Engineer: The target is a bacterial type II toxin-antitoxin system HicB family antitoxin.

Target sequence: METLLQVDIEELENGEYLVTSHDLADLIAQGRTVAEALEIAADLARKLYESYKDRELPVPPIFTQSKPLKKASIPVNIP

Starting nanobody, numbered sequentially along the chain: EVQLVESGGGLVQAGGSLRLSCVASGIITDDNPMAWYRQPPGNERDWVATIYRDSTKYADSVKGRFTVSRDNAKNTLYLQMNSLEPEDTATYYCWDSNYNIWGQGTLVTVSS

Computed backbone of the complex, before any changes:
Amino acid sequence: METLLQVDIEELENGEYLVTSHDLADLIAQGRTVAEALEIAADLARKLYESYKDRELPVPPIFTQSKPLKKASIPVNIP
Amino acid sequence: EVQLVESGGGLVQAGGSLRLSCVASGIITDDNPMAWYRQPPGNERDWVATIYRDSTKYADSVKGRFTVSRDNAKNTLYLQMNSLEPEDTATYYCWDSNYNIWGQGTLVTVSS
Repeated sequence: METLLQVDIEELENGEYLVTSHDLADLIAQGRTVAEALEIAADLARKLYESYKDRELPVPPIFTQSKPLKKASIPVNIP
Repeated sequence: EVQLVESGGGLVQAGGSLRLSCVASGIITDDNPMAWYRQPPGNERDWVATIYRDSTKYADSVKGRFTVSRDNAKNTLYLQMNSLEPEDTATYYCWDSNYNIWGQGTLVTVSS
């Protein structure tokens, strides 16, 4: 199942990008570009999901929802 | 085998301070988030704080009172807990995202 995680993106003073989420309070990711930060955030969200299941913790509601995504914007890093 | 061992828990009066440590048997780095969770007696385990590189994030209930830090040379994650309240009574666990493992926990009891 694929789920959609709402994230907040903030540019830090060092020029990197911080990603956090209201849907997943313990999510924090950072990357040199928005694309990198989003990739790291997705990987961490999967790890957090696994850790909730392994600990018998309540699974955050975002992981039980599925909506089709028909349009999106993808950050692309052009060297 | 990588293990996490928490220590520093104990009995403290309200308003007091404790510093928790989480020592990893493997190498920890800034490349992966590490976090603290806590489980109050009779309640579910709640997220407390996360550190990733130079960035930290805290649950609202602990902001301004708790500080997470790490010392990669010692393979240790810390949680400095100040202005403790009875509601902070819980078993505290550390978590490492790289190995996706948890420690055994250390008990903190805050008396009024």

Analyst: All structures and binding outcomes here are computer predictions, not measurements.

Engineer: What does Thr50Met do? In the binder's CDR2, Thr50 rests against target Ile28.

Analyst: Predicted affinity decreases, and no reliable binding pose emerges. Methionine may be too long for this spot.

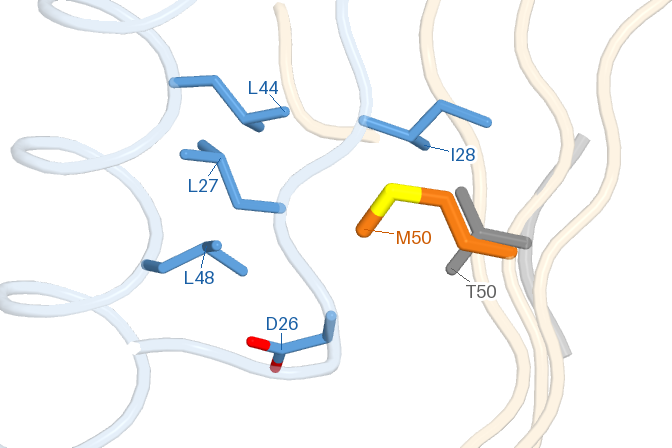
Thr50Met near target Ile28 and Leu44, with the old side chain gray, the new one orange and target residues blue. In every panel, a dashed line is a polar contact in that particular model; the text counts only contacts that most of the models share.

Engineer: And Thr50His + Tyr52Phe? Tyr52, also in CDR2, lies along target Ile28, Ala29 and Gln30.

Analyst: The pair decreases predicted affinity and leaves the pose uncertain. Crowding at position 50 would fit both candidates, but these edits aren't separated.

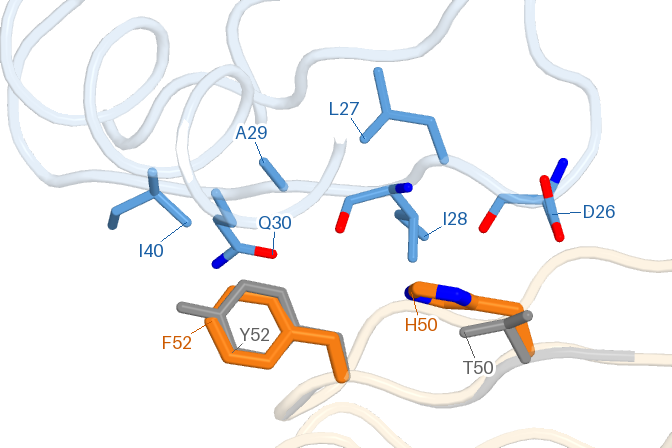
Thr50His + Tyr52Phe overlaid on the parent's pose, near target Ile28, Ala29 and Gln30.

Engineer: What about Ser55Met + Lys57Arg in CDR2? Ser55 hydrogen-bonds to target Gln30, while Lys57 touches target Thr20 and bonds to the Ala25 backbone.

Analyst: Predicted affinity is essentially unchanged, so the parent stays. Met55 trades its hydrogen bond for contact with target Leu18, and Arg57 adds target Ile28 and the Leu27 backbone. Binder Pro33 and Thr50 lose their packing, perhaps cancelling the gains.

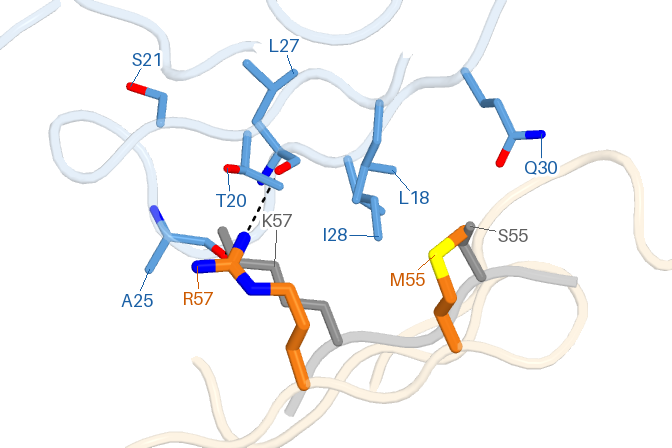
Ser55Met + Lys57Arg near target Leu18, Thr20, Ala25 and Gln30.

Engineer: How about Met34Leu + Tyr99Arg, in CDR1 and CDR3? Neither original residue keeps contact with the target.

Analyst: There's no real change in predicted affinity. Neither replacement engages the target either, which probably explains it.

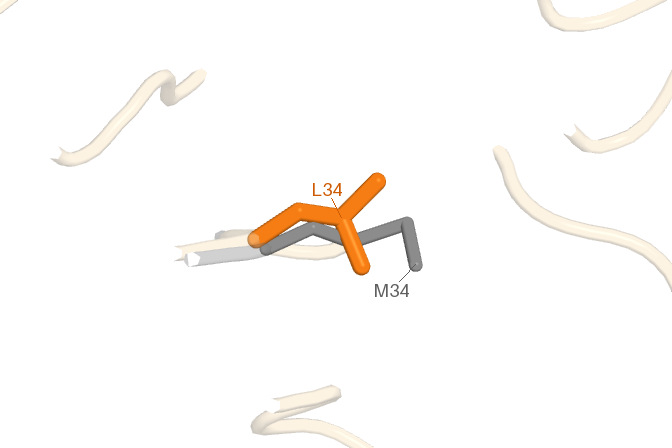
Met34Leu, with no target residue close enough to draw.

Engineer: Take Arg53Ala + Thr56Phe in CDR2. Arg53 forms a salt bridge with target Glu16, and Thr56 grazes target Ile28.

Analyst: Predicted affinity decreases, with no dependable pose. Losing the charge pair could be responsible, as could the bulky new ring.

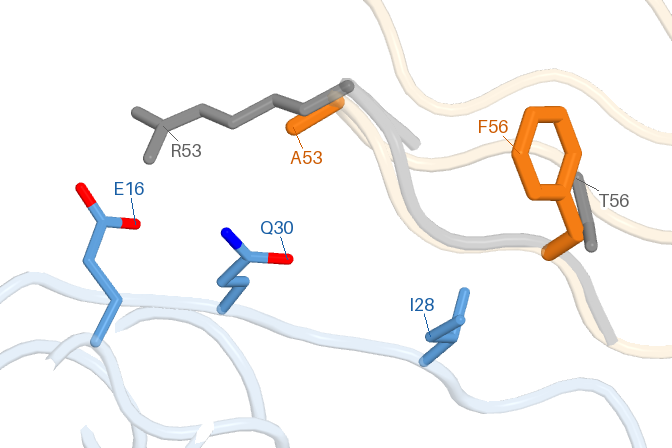
Arg53Ala + Thr56Phe overlaid on the parent's pose, near target Glu16, Ile28 and Gln30.

Engineer: What happens with Asn32Ser + Trp95Leu? Asn32 in CDR1 has no lasting contact, and Trp95 in CDR3 leans on target Leu48.

Analyst: Predicted affinity increases, and this becomes the parent. Ser32 stays unengaged and Leu95 only brushes target Leu48 and Ser51. However, binder Asn98 now hydrogen-bonds to target Lys47, and binder Asn100 to target Ser51 and Asp54. Removing bulk may let CDR3 settle against that helix, though neither edit appears alone.

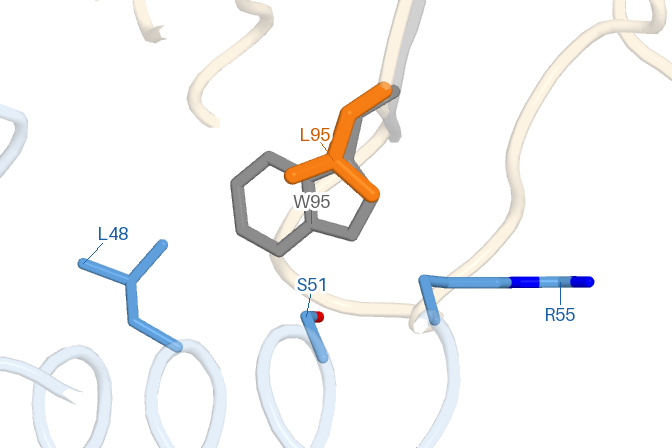
Trp95Leu near target Leu48, Ser51 and Arg55.

Engineer: And Pro33Phe + Tyr52Phe? Pro33 in CDR1 touches target Leu44, and Tyr52 covers target Ile28 through Gln30.

Analyst: Predicted affinity decreases sharply. Without a trustworthy pose, the contacts can't say why.

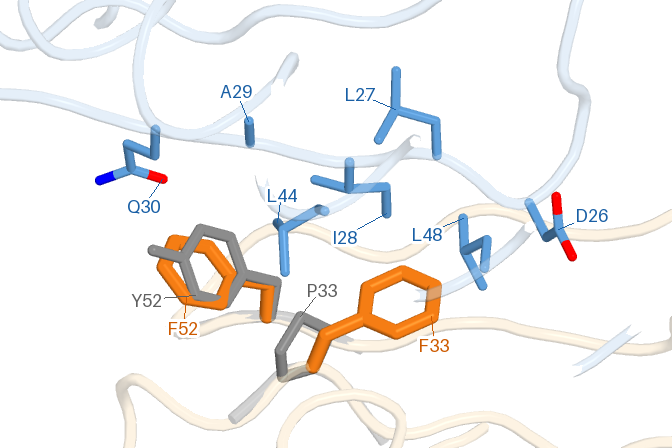
Pro33Phe + Tyr52Phe overlaid on the parent's pose, near target Ile28, Gln30 and Leu44.

Engineer: What about Ser97Leu in CDR3? The serine only skims target Lys47 and Leu48.

Analyst: This edit increases predicted affinity and is carried forward. Leu97 nestles against target Leu44, Lys47 and Leu48. It likely covers nonpolar helix surface that serine is too small and polar to use.

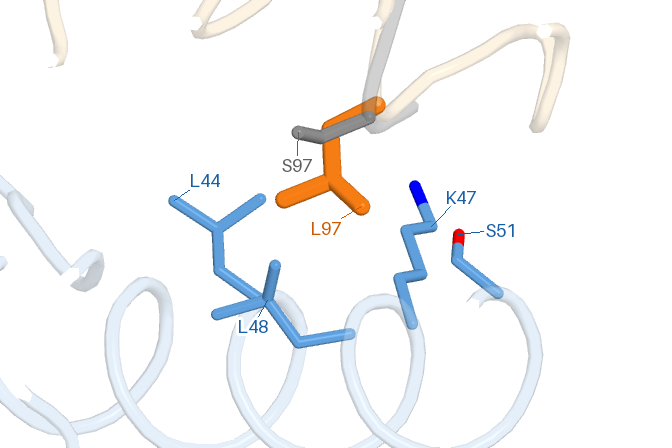
Ser97Leu near target Leu44, Lys47 and Leu48.

Engineer: And Pro33Phe + Tyr52Phe on this parent? The outgoing residues are again those touching target Leu44 and Ile28 through Gln30.

Analyst: Now predicted affinity increases greatly, making this the parent. Phe33 meets target Leu27, Leu44 and Leu48, while Phe52 keeps the old contacts and adds target Ile40 and Leu44. Binder Arg53 and Asp54 gain hydrogen bonds to target Gln30. A few contacts disappear, including Leu97's with target Leu44 and Asn98's with target Lys47.

Only Ser97Leu distinguishes this candidate from the earlier one with the same pair. The leucine may steady a pose in which both rings can join one hydrophobic cluster.

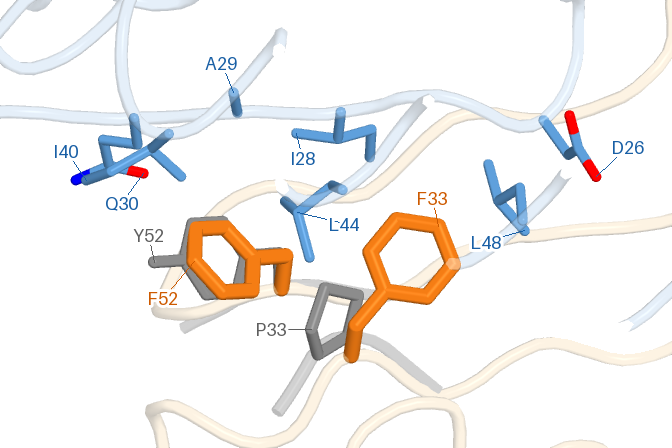
Pro33Phe + Tyr52Phe near target Ile28, Ile40, Leu44 and Leu48.

Engineer: What does Phe33Tyr + Arg53Lys do? Phe33 sits among those three target leucines, and Arg53 lies against target Gln30, bonding to its backbone.

Analyst: There's a large decrease in predicted affinity, and the pose is uncertain. A hydroxyl may be unwelcome among leucines, or lysine may not reproduce arginine's hydrogen bonding despite sharing its charge.

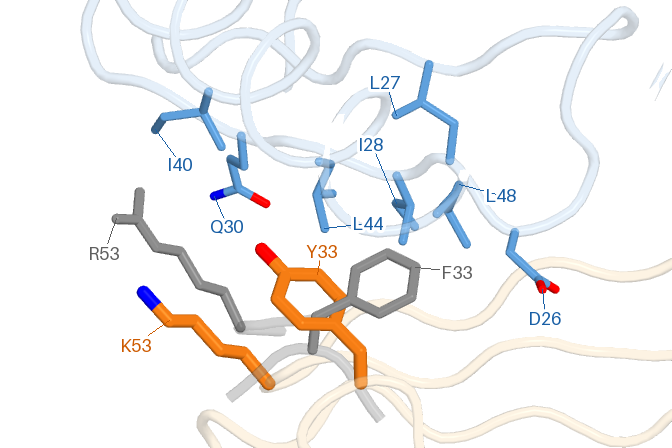
Phe33Tyr + Arg53Lys near target Leu27, Gln30, Leu44 and Leu48.

Engineer: How does Ser55Gly + Lys57Arg fare? Both original residues touch target Ile28. Ser55 also bonds to target Gln30, and Lys57 contacts target Thr20 and the Ala25 backbone.

Analyst: Predicted affinity decreases steeply, with no credible pose. Glycine removes a side chain and may loosen the loop. Arg57 was tolerated beside Met55, but on a different parent, so it can't be cleared.

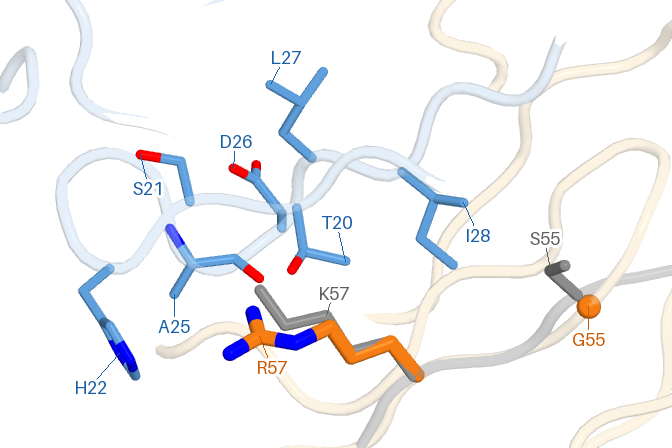
Ser55Gly + Lys57Arg overlaid on the parent's pose, near target Thr20, Ala25 and Ile28.

Engineer: And Asp54Thr + Leu97Ser? Binder Asp54 in CDR2 hydrogen-bonds to target Gln30, and Leu97 presses on target Lys47 and Leu48.

Analyst: Together they decrease predicted affinity heavily, and no pose is convincing. That fits the phenylalanines depending on Leu97, although Thr54 may contribute.

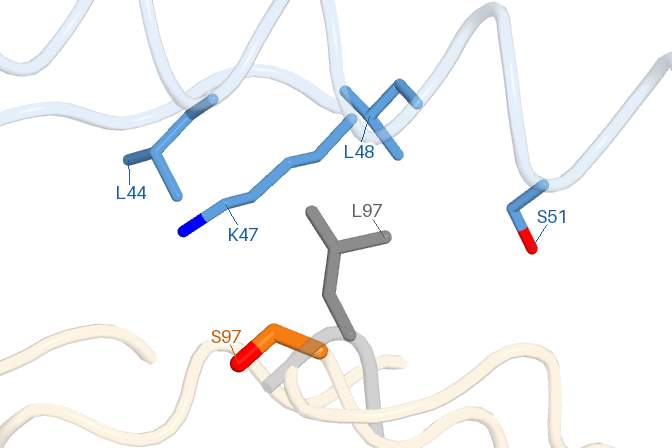
Leu97Ser overlaid on the parent's pose, near target Leu44, Lys47 and Leu48.

Engineer: What about Phe52His + Asp54Gln? Phe52 spans target Ile28 through Gln30 plus Ile40 and Leu44, and binder Asp54 bonds to target Gln30.

Analyst: Predicted affinity holds about level, and the parent stays. His52 loses target Ile40 and Leu44 but bonds to the Gln30 backbone. Binder Gln54 and Ser55 add backbone hydrogen bonds to the same target residue. Polar contacts appear to offset the lost packing.

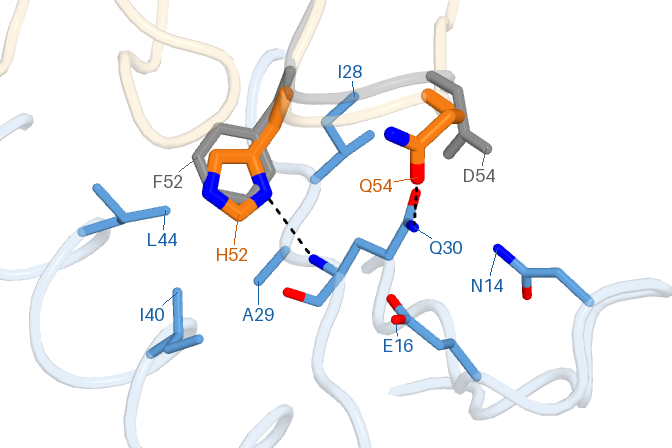
Phe52His + Asp54Gln near target Ile28, Gln30, Ile40 and Leu44.

Engineer: Consider Phe52Tyr + Arg53Glu. Phe52 bridges the target's strand and helix, and Arg53 holds the target Gln30 backbone.

Analyst: Predicted affinity decreases markedly, leaving no reliable pose. Glutamate could repel target Glu16, and the restored hydroxyl might sit poorly near target Ile40. Their effects can't be separated.

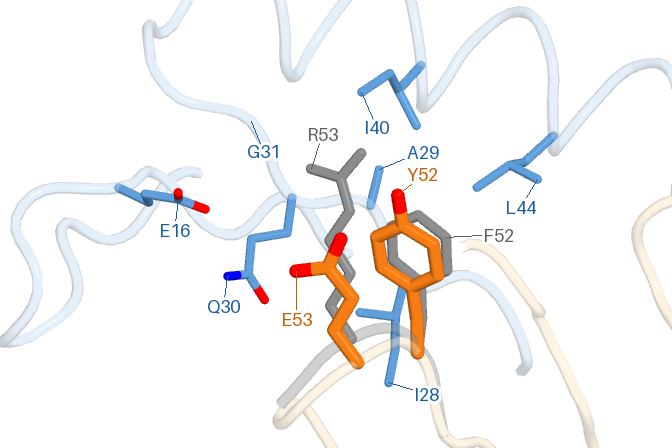
Phe52Tyr + Arg53Glu overlaid on the parent's pose, near target Glu16, Gln30 and Ile40.

Engineer: And Phe33Tyr + Arg53Ser, replacing the residues against the target's leucines and Gln30?

Analyst: The decrease in predicted affinity is large. Tyr33 keeps target Leu44 and Leu48 and bonds to the Asp26 backbone, but loses Leu27. Ser53 hardly reaches target Gln30, and binder Phe52 and Lys57 lose target Ile28. The new bond seemingly can't make up for a looser CDR2.

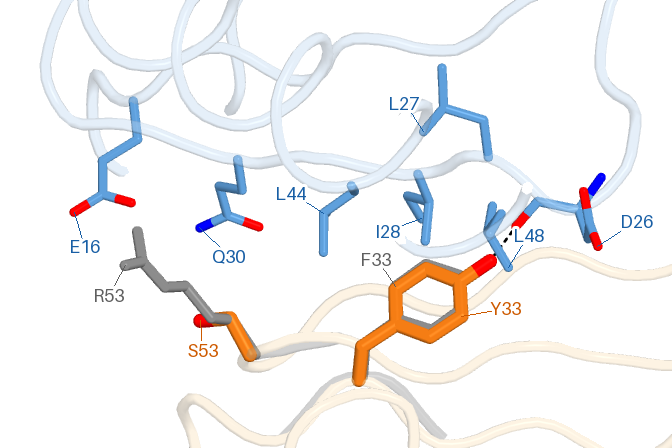
Phe33Tyr + Arg53Ser near target Asp26, Gln30, Leu44 and Leu48.

Engineer: What about Arg53Thr alone, at that contact with target Gln30?

Analyst: Predicted affinity decreases drastically, and the pose becomes uncertain. This isolates position 53, where threonine probably lacks arginine's reach and hydrogen bonding. Losing arginine might therefore explain the paired candidates too, leaving the cost of either tyrosine unresolved.

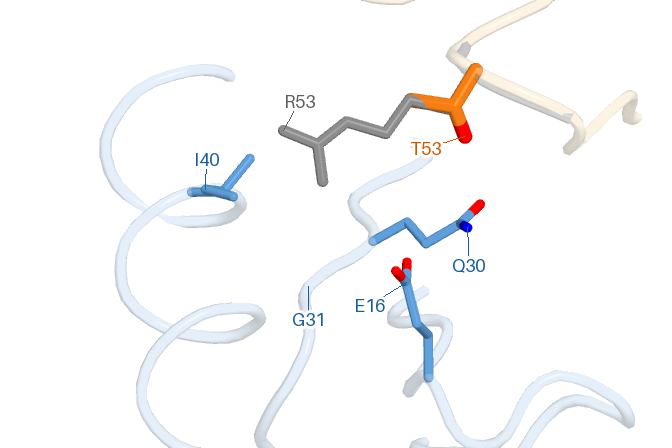
Arg53Thr overlaid on the parent's pose, near target Glu16, Gln30 and Ile40.

Engineer: Which design comes out best overall?

Analyst: The parent carrying Asn32Ser + Pro33Phe + Tyr52Phe + Trp95Leu + Ser97Leu. Its predicted affinity is far above the start's, and its modelled interface is confident.

Final sequence: EVQLVESGGGLVQAGGSLRLSCVASGIITDDSFMAWYRQPPGNERDWVATIFRDSTKYADSVKGRFTVSRDNAKNTLYLQMNSLEPEDTATYYCLDLNYNIWGQGTLVTVSS

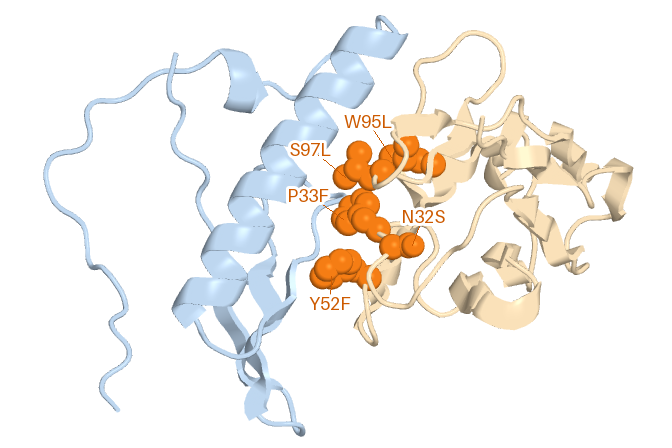
The final complex, with the target pale blue, the binder pale orange and side chains differing from the start as orange spheres.

Engineer: What does this target want from a binder?

Analyst: The predictions favor hydrophobic cover for target Leu27, Ile40, Leu44 and Leu48, supplied by binder Phe33, Phe52 and Leu97. The phenylalanine pair helps only with Leu97 present, and histidine is tolerated at 52 alongside Gln54.

Around target Gln30, they favor hydrogen-bonding side chains: binder Arg53 most clearly, with aspartate or glutamine at 54 and serine at 55. Binder Tyr37, Trp47, Thr50 and Lys57 hold the target loop around Ala25 and Asp26. Binder Asn100 and Trp102 bond to target Ser51 on the helix, and binder Arg45 rests on target Leu57.

They disfavor replacing Arg53, enlarging Thr50 or returning position 97 to serine. Tyr33 and Gly55 also warrant caution, though each appears only alongside another edit.